The target was a BC1872 family protein from the bacterium Priestia. The site considered here combines a helix, several strands and their neighbouring loops, with a mixture of aromatic, aliphatic and polar side chains.

Target sequence: MENKEIDRLIIDKVLELPYHETEWFGYWVVLKEGQLSTLFSPSSNIQDAWIVLEKFKEKDFLYTVQNQVGGNYEVSLTDWGGMCSTFRGVNESLPLAICQASLKAKGIEIN

The binder was a nanobody (VHH) of 113 residues, numbered sequentially along the chain rather than by an antibody scheme.

Starting sequence: DVQLVESGGGLVQPGGSLRLSCAASESIFSLSNAAWYRQGPGEQRELVAVITSEGRTGYADSVKGRFTISRDNAKNMVYLLMSNLRPEDTAVYYCNRGFLTPWGQGTQVTVSS

The two are predicted to dock like this:
């Protein structure tokens, strides 16, 4: 799955915010009535990915971020307010590991 | 707590140039994507240019070839170099440095003969 589609799914399914697609390489998120944010690219930008992770913290998820032998990052999200399910993302890119765990928590698999 | 300060606007004749600057108070913004917007009289704020944290750029069709966005991460600055200015470029220009950053006051650019 390409990074642009991952970004779209994060905005649409995880953040549940209105957005606009641009011709060149990304999406803008609508933050207030008629206002646009800057480009939001959680699949490649760690600051944007961390915003996604903080949204789960606001919903009483517990999260971990840890490095692994071999250079990967593992991100886990655990829903303590529900069925206590744990959703994990593993990637050499921390932004992508965060996006993977986040989408799995919304029932969306990425390879 | 986070503050953005736009500067560099002014009155200029058609065909002229200006360089706008966007300063941020926190060095963490060197990791952010950034953009310039503009709002003309009675108009909605529109996207002008974008630069990613890695330096990739994009432009609205109305300014391609005339405007250049750039960044200096060591100084935590984002710039918009505007060349060959037209009366239609008259607007208040705003920078945005990330998803959670509030709008600044903007800087007025006026292009008139």
């Amino acid at each position: 799955m390409e990074n642009k589609e991952i970004d779209r799914l994060i905005i649409d399914k995880v953040l549940e915010l209105p957005y606009h697609e641009t011709e060149w390489f990304g999406y803008w998120v609508v933050l207030k009535e008629g206002q646009l944010s800057t480009l939001f690219s959680p699949s490649s930008n760690i600051q944007d990915a961390w915003i996604v992770l903080e949204k789960f913290k606001e919903k009483d998820f517990l999260y971990t971020v840890q490095n692994q032998v071999g250079g990967n990052y593992e991100v886990s999200l655990t829903d303590w307010g529900g069925m206590c399910s744990t959703f994990r993302g593993v990637n050499e890119s921390l932004p992508l590991a965060i996006c993977q765990a986040s989408l799995k928590a919304k029932g969306i698999e990425i390879n | 707590d986070v503050q953005l300060v736009e500067s560099g606007g002014g009155l200029v004749q058609p065909g002229g140039s200006l360089r706008l600057s966007c300063a941020a108070s926190e060095s963490i913004f060197s990791l952010s994507n950034a953009a310039w917007y503009r709002q003309g009289p009675g108009e909605q704020r529109e996207l002008v240019a974008v630069i990613t944290s890695e330096g990739r750029t994009g432009y609205a069709d109305s300014v391609k070839g005339r405007f250049t966005i750039s960044r200096d991460n060591a100084k935590n600055m984002v710039y918009l170099l505007m060349s060959n200015l037209r009366p239609e470029d008259t607007a208040v220009y705003y920078c945005n440095r990330g998803f959670l950053t509030p709008w600044g006051q903007g800087t007025q650019v006026t292009v008139s003969s």

All structures and all changes in binding were computed, not measured. Each variant was made from the best design so far, called the baseline, and compared with it. The first baseline was the starting nanobody, which could not be placed reliably on the target.

The first variant carried E54P in CDR2 and was a poorer predicted binder. Proline removes a negative charge and restricts the backbone, but neither version had a dependable binding position, so contacts could not explain the decline.

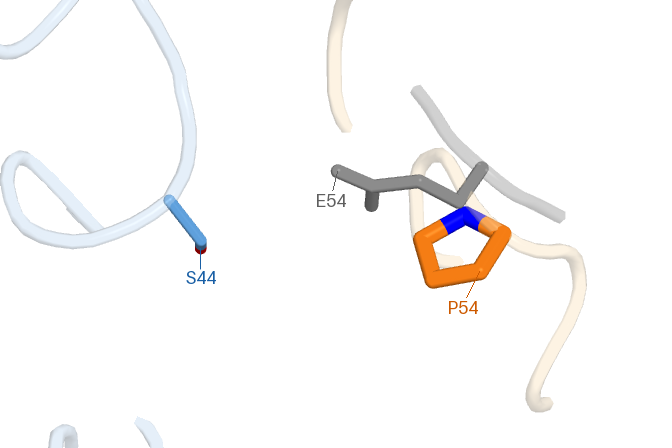
The E54P replacement with target S44, showing the old side chain in gray, the new one in orange and the target in blue. Each close-up shows one of several predicted models, with close polar atoms joined by dashes; the text counts only contacts that most of the models share.

I28T, in CDR1, was predicted to weaken binding. It exchanged a hydrophobic side chain for a smaller, polar one. The placement on the target stayed uncertain, leaving the cause unknown.

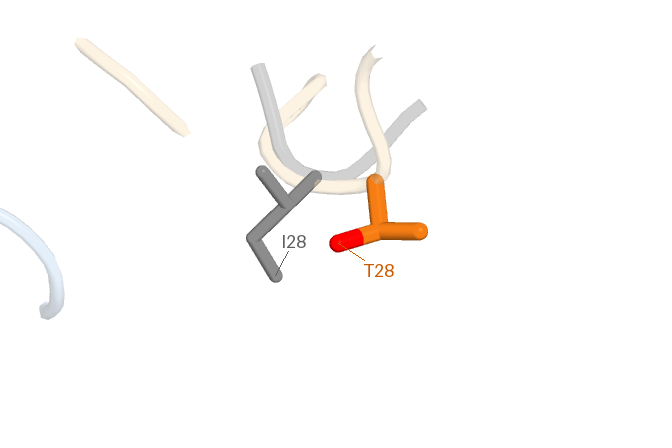
The I28T replacement, with the old binder laid onto the new pose and no target residue near enough to draw.

For S32Y, also in CDR1, the predicted effect was negative. A large aromatic ring took the place of a small polar group without settling how the nanobody sat, so no particular clash could be blamed.

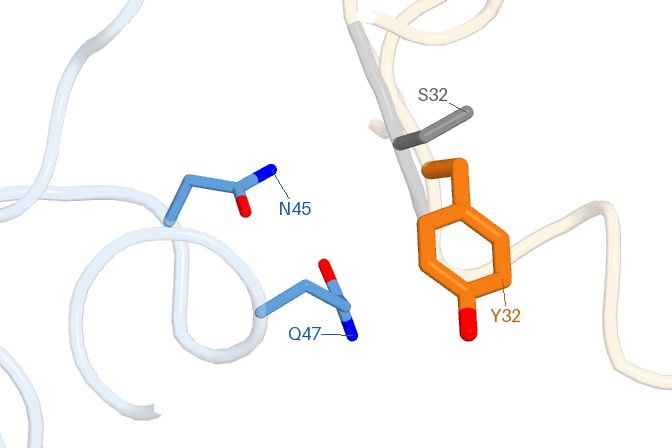
The S32Y replacement with target N45 and Q47.

In CDR3, F99N was predicted to be harmful. Losing a hydrophobic ring for a polar amide may have removed useful packing surface, although there was no trustworthy model of the complex to confirm this.

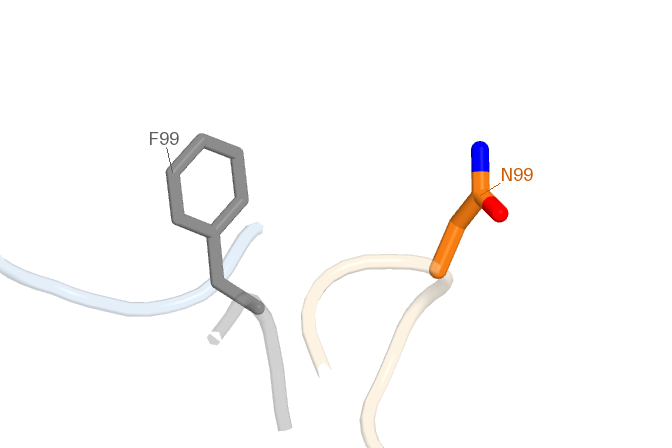
The F99N replacement, with the old binder laid onto the new pose and no target residue within drawing range.

T57F, in CDR2, left predicted binding about the same. The added ring did not resolve the nanobody's placement, and the starting sequence remained the baseline.

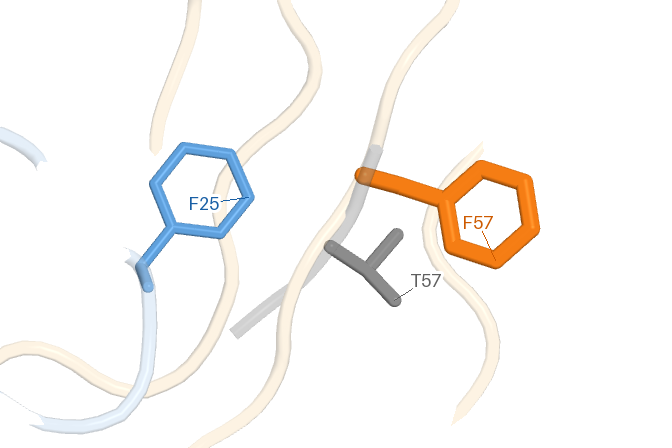
The T57F replacement with target F25.

The next variant combined V50P in CDR2 with F99L in CDR3 and was a better predicted binder. Where the position had been uncertain, there was now a defined interface. Binder P50 lay against target W24 and W28, while binder L99 nestled among target L17, L31, F40 and I51.

Both pairings made chemical sense. Proline rings stack well on tryptophan, and leucine can adapt to a hydrophobic hollow that a flat phenyl ring may fit less easily. Neither replacement was tried alone, so the gain belonged to the pair. Both were carried forward into the new baseline.

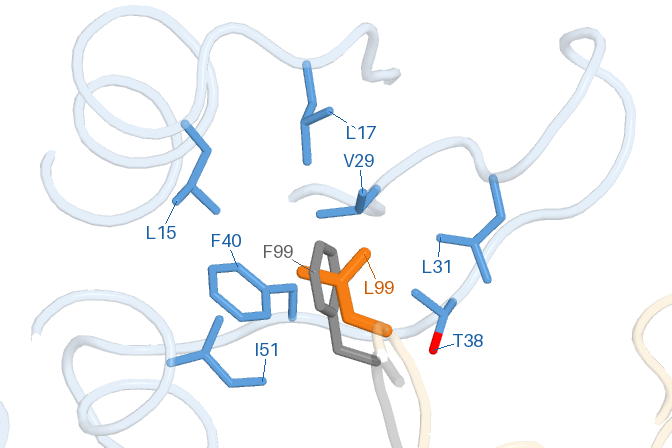
The F99L replacement with surrounding target residues, including L17, L31, F40 and I51.

L31H, in the binder's CDR1, was predicted to strengthen binding. The leucine had rested on target I46 and formed a backbone hydrogen bond to target N45. Histidine kept the bond and gave up the packing, while new contacts appeared elsewhere: binder F29 packed against target Q47, and binder R97 made a backbone hydrogen bond to that same glutamine. The benefit therefore seemed indirect, perhaps because the loops could settle more closely around the target helix. H31 joined the baseline.

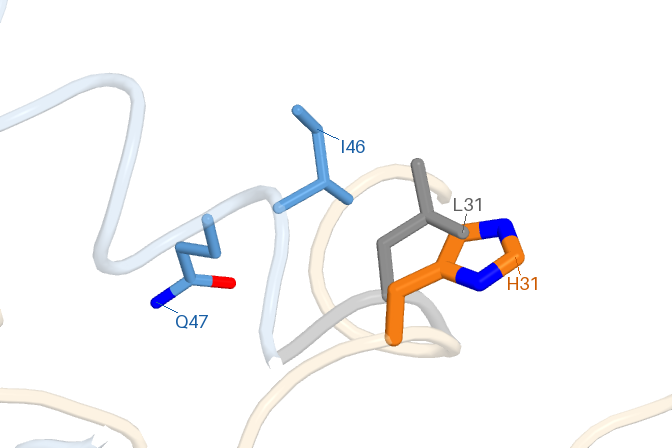
The L31H replacement with target I46 and Q47.

T52M, in CDR2, was predicted to be very harmful. Threonine had packed against target F25, but with methionine the nanobody could no longer be placed reliably. Methionine often suits aromatic partners, so its extra length may have been the problem in a space fitted to a short side chain.

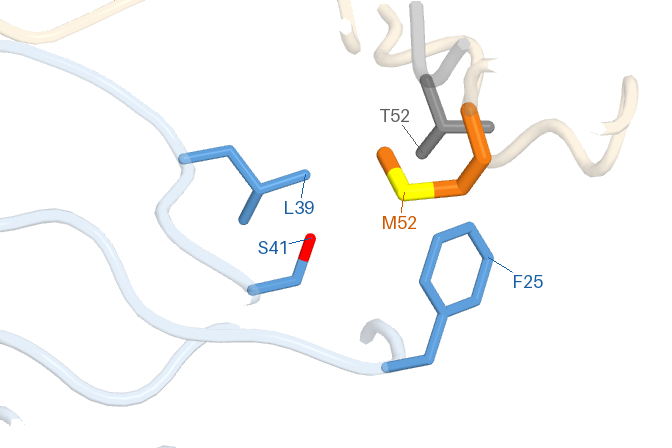
The T52M replacement with target F25, L39 and S41.

With S32I in CDR1, the predicted effect was strongly negative. Serine had only grazed target N45 and Q47, yet isoleucine left the whole binding arrangement in doubt. As with tyrosine earlier, a larger, less polar residue may have been hard to accommodate here. A residue with little contact does not necessarily have room to grow.

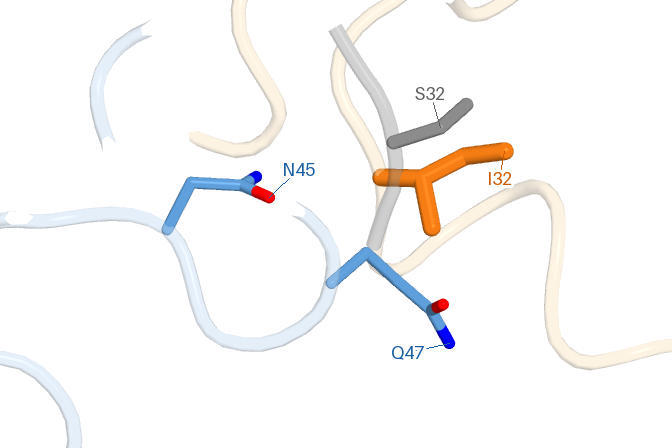
The S32I replacement with target N45 and Q47.

L99G, in CDR3, made a much poorer predicted binder. In the current baseline, the leucine packed against target V29, T38, F40 and I51. Glycine had no side chain to fill that space, and the model no longer settled on a convincing complex. This suggested that L99 served as a hydrophobic anchor.

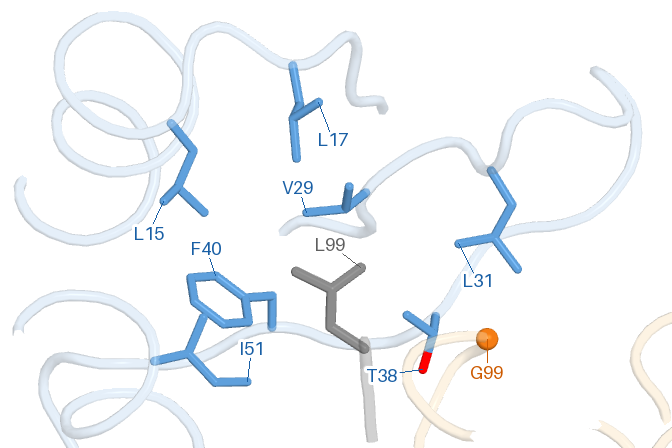
The L99G variant laid onto the earlier design's pose, with target residues including V29, T38, F40 and I51.

At the same position, L99P was predicted to weaken binding greatly. The packing on target V29, T38, F40 and I51 again gave way to an uncertain placement. Proline is nonpolar, but its ring folds back onto the backbone, so it probably lacked leucine's reach and may also have bent the loop.

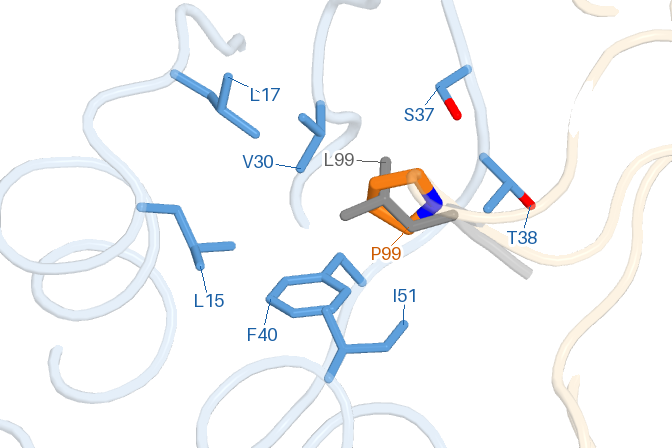
The L99P replacement with target residues including T38, F40 and I51.

Y59R, in CDR2, had a large negative predicted effect. Tyrosine had made a backbone hydrogen bond to target W24, whereas arginine merely brushed that residue. Binder P50 also lost its packing on target F25, and binder F29 and R97 lost their contacts with target Q47. A backbone bond needs no particular side chain, so these scattered losses suggested that trading a ring for a flexible, charged group had shifted the nanobody's seating.

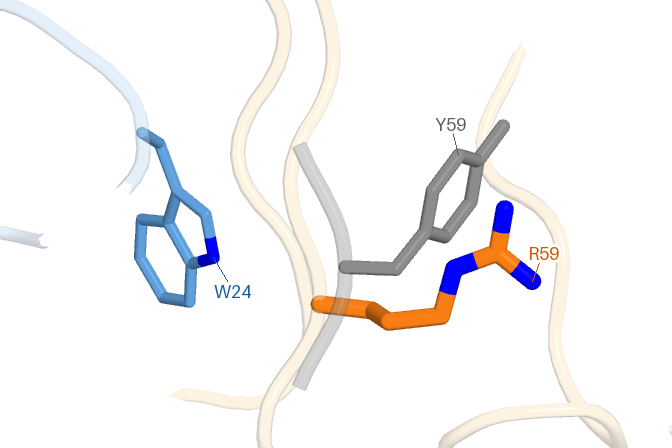
The Y59R replacement with target W24.

N96K, at the base of CDR3, was predicted to strengthen binding greatly. Asparagine had formed a hydrogen bond to target T38, and lysine instead packed against target L31. Lysine has a long hydrocarbon stem beneath its charged tip, which may have let it cover the leucine while keeping its charge near water. No salt bridge appeared, and the contact change explained the size of the gain only in part. K96 was carried forward.

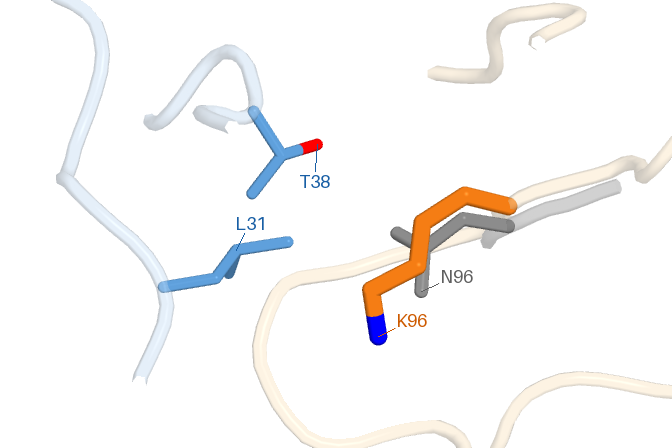
The N96K replacement with target L31 and T38.

A variant pairing N33Y in CDR1 with L99Y in CDR3 was a far poorer predicted binder. Binder N33 had packed on target L39 and hydrogen-bonded to target S41 and D48, while binder L99 had packed on target V29, T38 and F40. With the tyrosines, no reliable complex emerged. Either ring could have overfilled a closely fitted space, and this variant could not separate their effects.

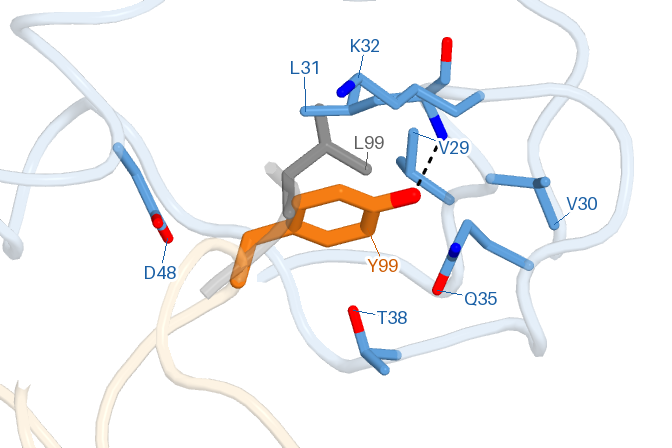
The L99Y replacement with target residues including V29, L31, T38 and D48.

S53G, in CDR2, was predicted to be harmless but brought no gain. Serine's hydrogen bond to target N45 was reduced to a faint contact. The bond was apparently dispensable, perhaps because water could serve the asparagine equally well. The baseline kept its serine.

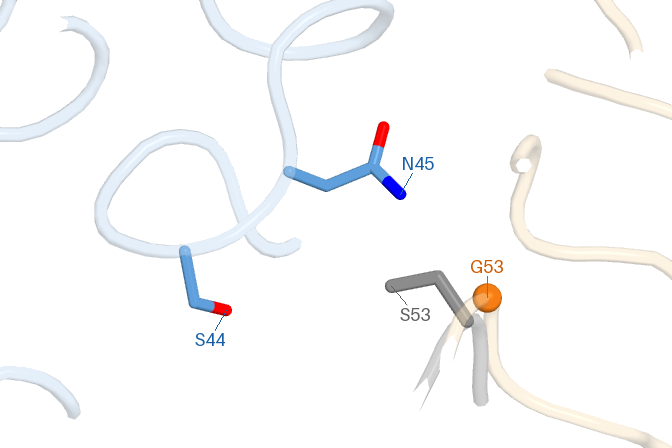
The S53G replacement with target S44 and N45.

For T101V, in CDR3, the predicted effect was neutral. Threonine and valine have nearly the same shape, and each only skimmed target Q47. Exchanging a hydroxyl for a methyl group seemed to matter little at this fringe of the interface, and it was not carried forward.

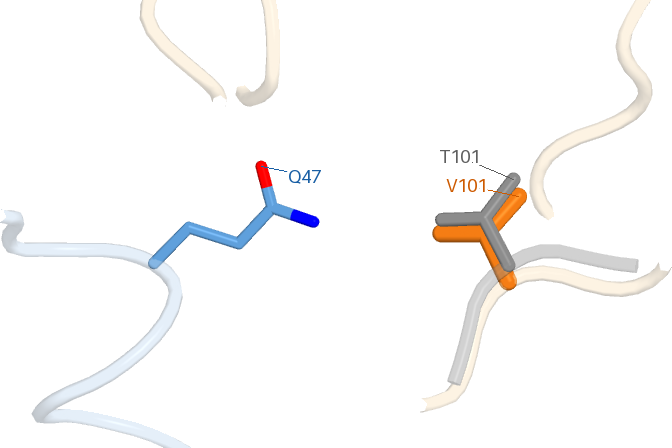
The T101V replacement with target Q47.

S32P, in CDR1, was predicted to weaken binding. Proline packed against target Q47, which serine had only grazed along with target N45. However, binder F29 lost its packing on that glutamine and binder R97 lost its backbone hydrogen bond to it, so the new contact apparently cost more than it supplied. Tyrosine, isoleucine and proline had all fared worse than serine, consistent with a preference for a small polar residue.

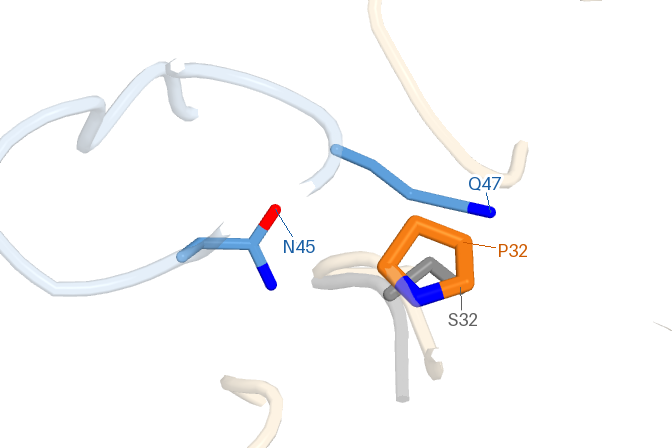
The S32P replacement with target N45 and Q47.

Y59F, in CDR2, made no appreciable difference to predicted binding and was not kept. By this stage the tyrosine made only light contact with target W24, and phenylalanine lay just as loosely beside target E23 and W24. Taken with the arginine variant, this suggested that the aromatic ring was useful and its hydroxyl optional.

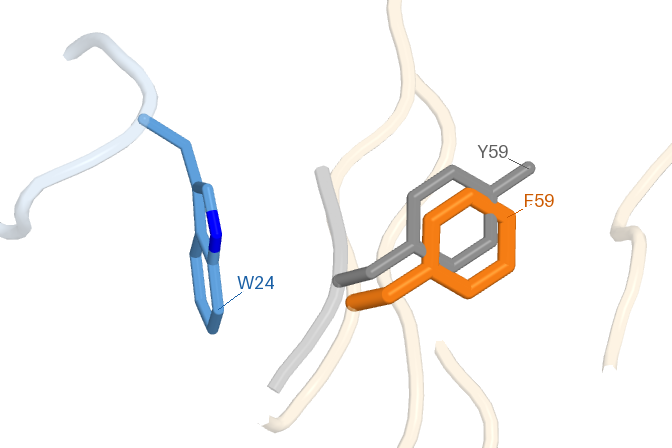
The Y59F replacement with target W24.

G98M, in CDR3, was predicted to be highly harmful. Glycine had scarcely reached target Q47, whereas methionine packed on target Q47 and I51, and binder I28 gained a backbone hydrogen bond to the glutamine. Yet the contacts of binder F29 and R97 with target Q47 disappeared. The added bulk probably displaced a more favorable arrangement, showing why new contacts must be weighed against those they disrupt.

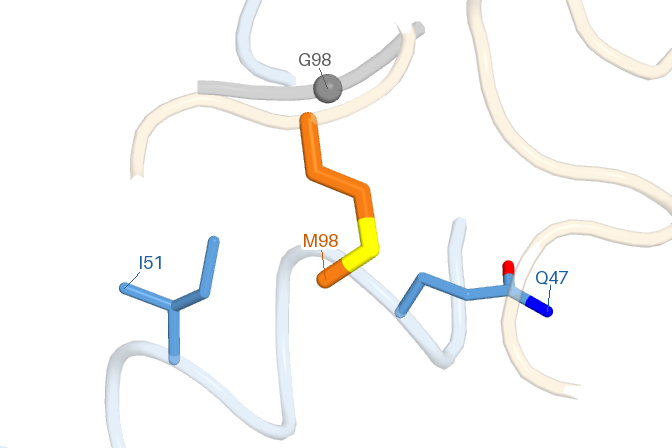
The G98M replacement with target Q47 and I51.

The best design overall carried L31H, V50P, N96K and F99L. It was a far better predicted binder than the starting nanobody, and its interface was modelled with confidence.

Final sequence: DVQLVESGGGLVQPGGSLRLSCAASESIFSHSNAAWYRQGPGEQRELVAPITSEGRTGYADSVKGRFTISRDNAKNMVYLLMSNLRPEDTAVYYCKRGLLTPWGQGTQVTVSS

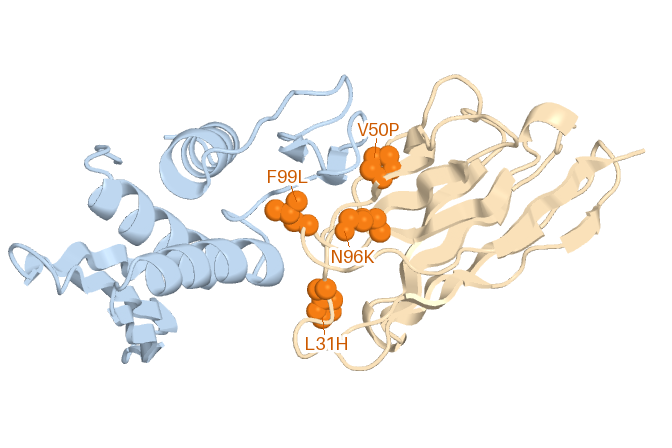
The whole final complex, with the target in pale blue, the binder in pale orange and side chains that differ from the start as orange spheres.

For this target, the predictions favored closely fitted packing on its hydrophobic surfaces. Binder position 99 was best served by a medium-sized aliphatic residue, leucine, against target V29, T38 and F40, with binder L100 nearby on target I51. Position 96 favored the long side chain of lysine against target L31. The target's aromatic patch of W24, F25 and W28 was covered by the binder's compact P50 and T52, supported by L47 and R56. The binder's framework also contributed, with Y37, R45 and W103 packing on target L36, and Y37 and W103 hydrogen-bonding to the backbone of target S37 and to target E33, respectively.

Around the target helix, the predictions favored preserving binder F29 against target I46, Q47 and W50, along with the backbone hydrogen bonds from binder H31 to target N45 and binder R97 to target Q47. The amide of binder N33 paired with target S41 and D48, although it was never replaced alone. Small residues suited binder positions 32 and 98, an aromatic ring suited 59, and 53 and 101 tolerated modest changes. Binder D61 lay near the like-charged target E23, a possible repulsion that went untested.

The predictions argued against extra bulk at binder positions 32, 52 and 98, arginine at 59, and glycine or proline at 99. They also disfavored replacements that gained a local contact while pulling binder F29 and R97 away from target Q47.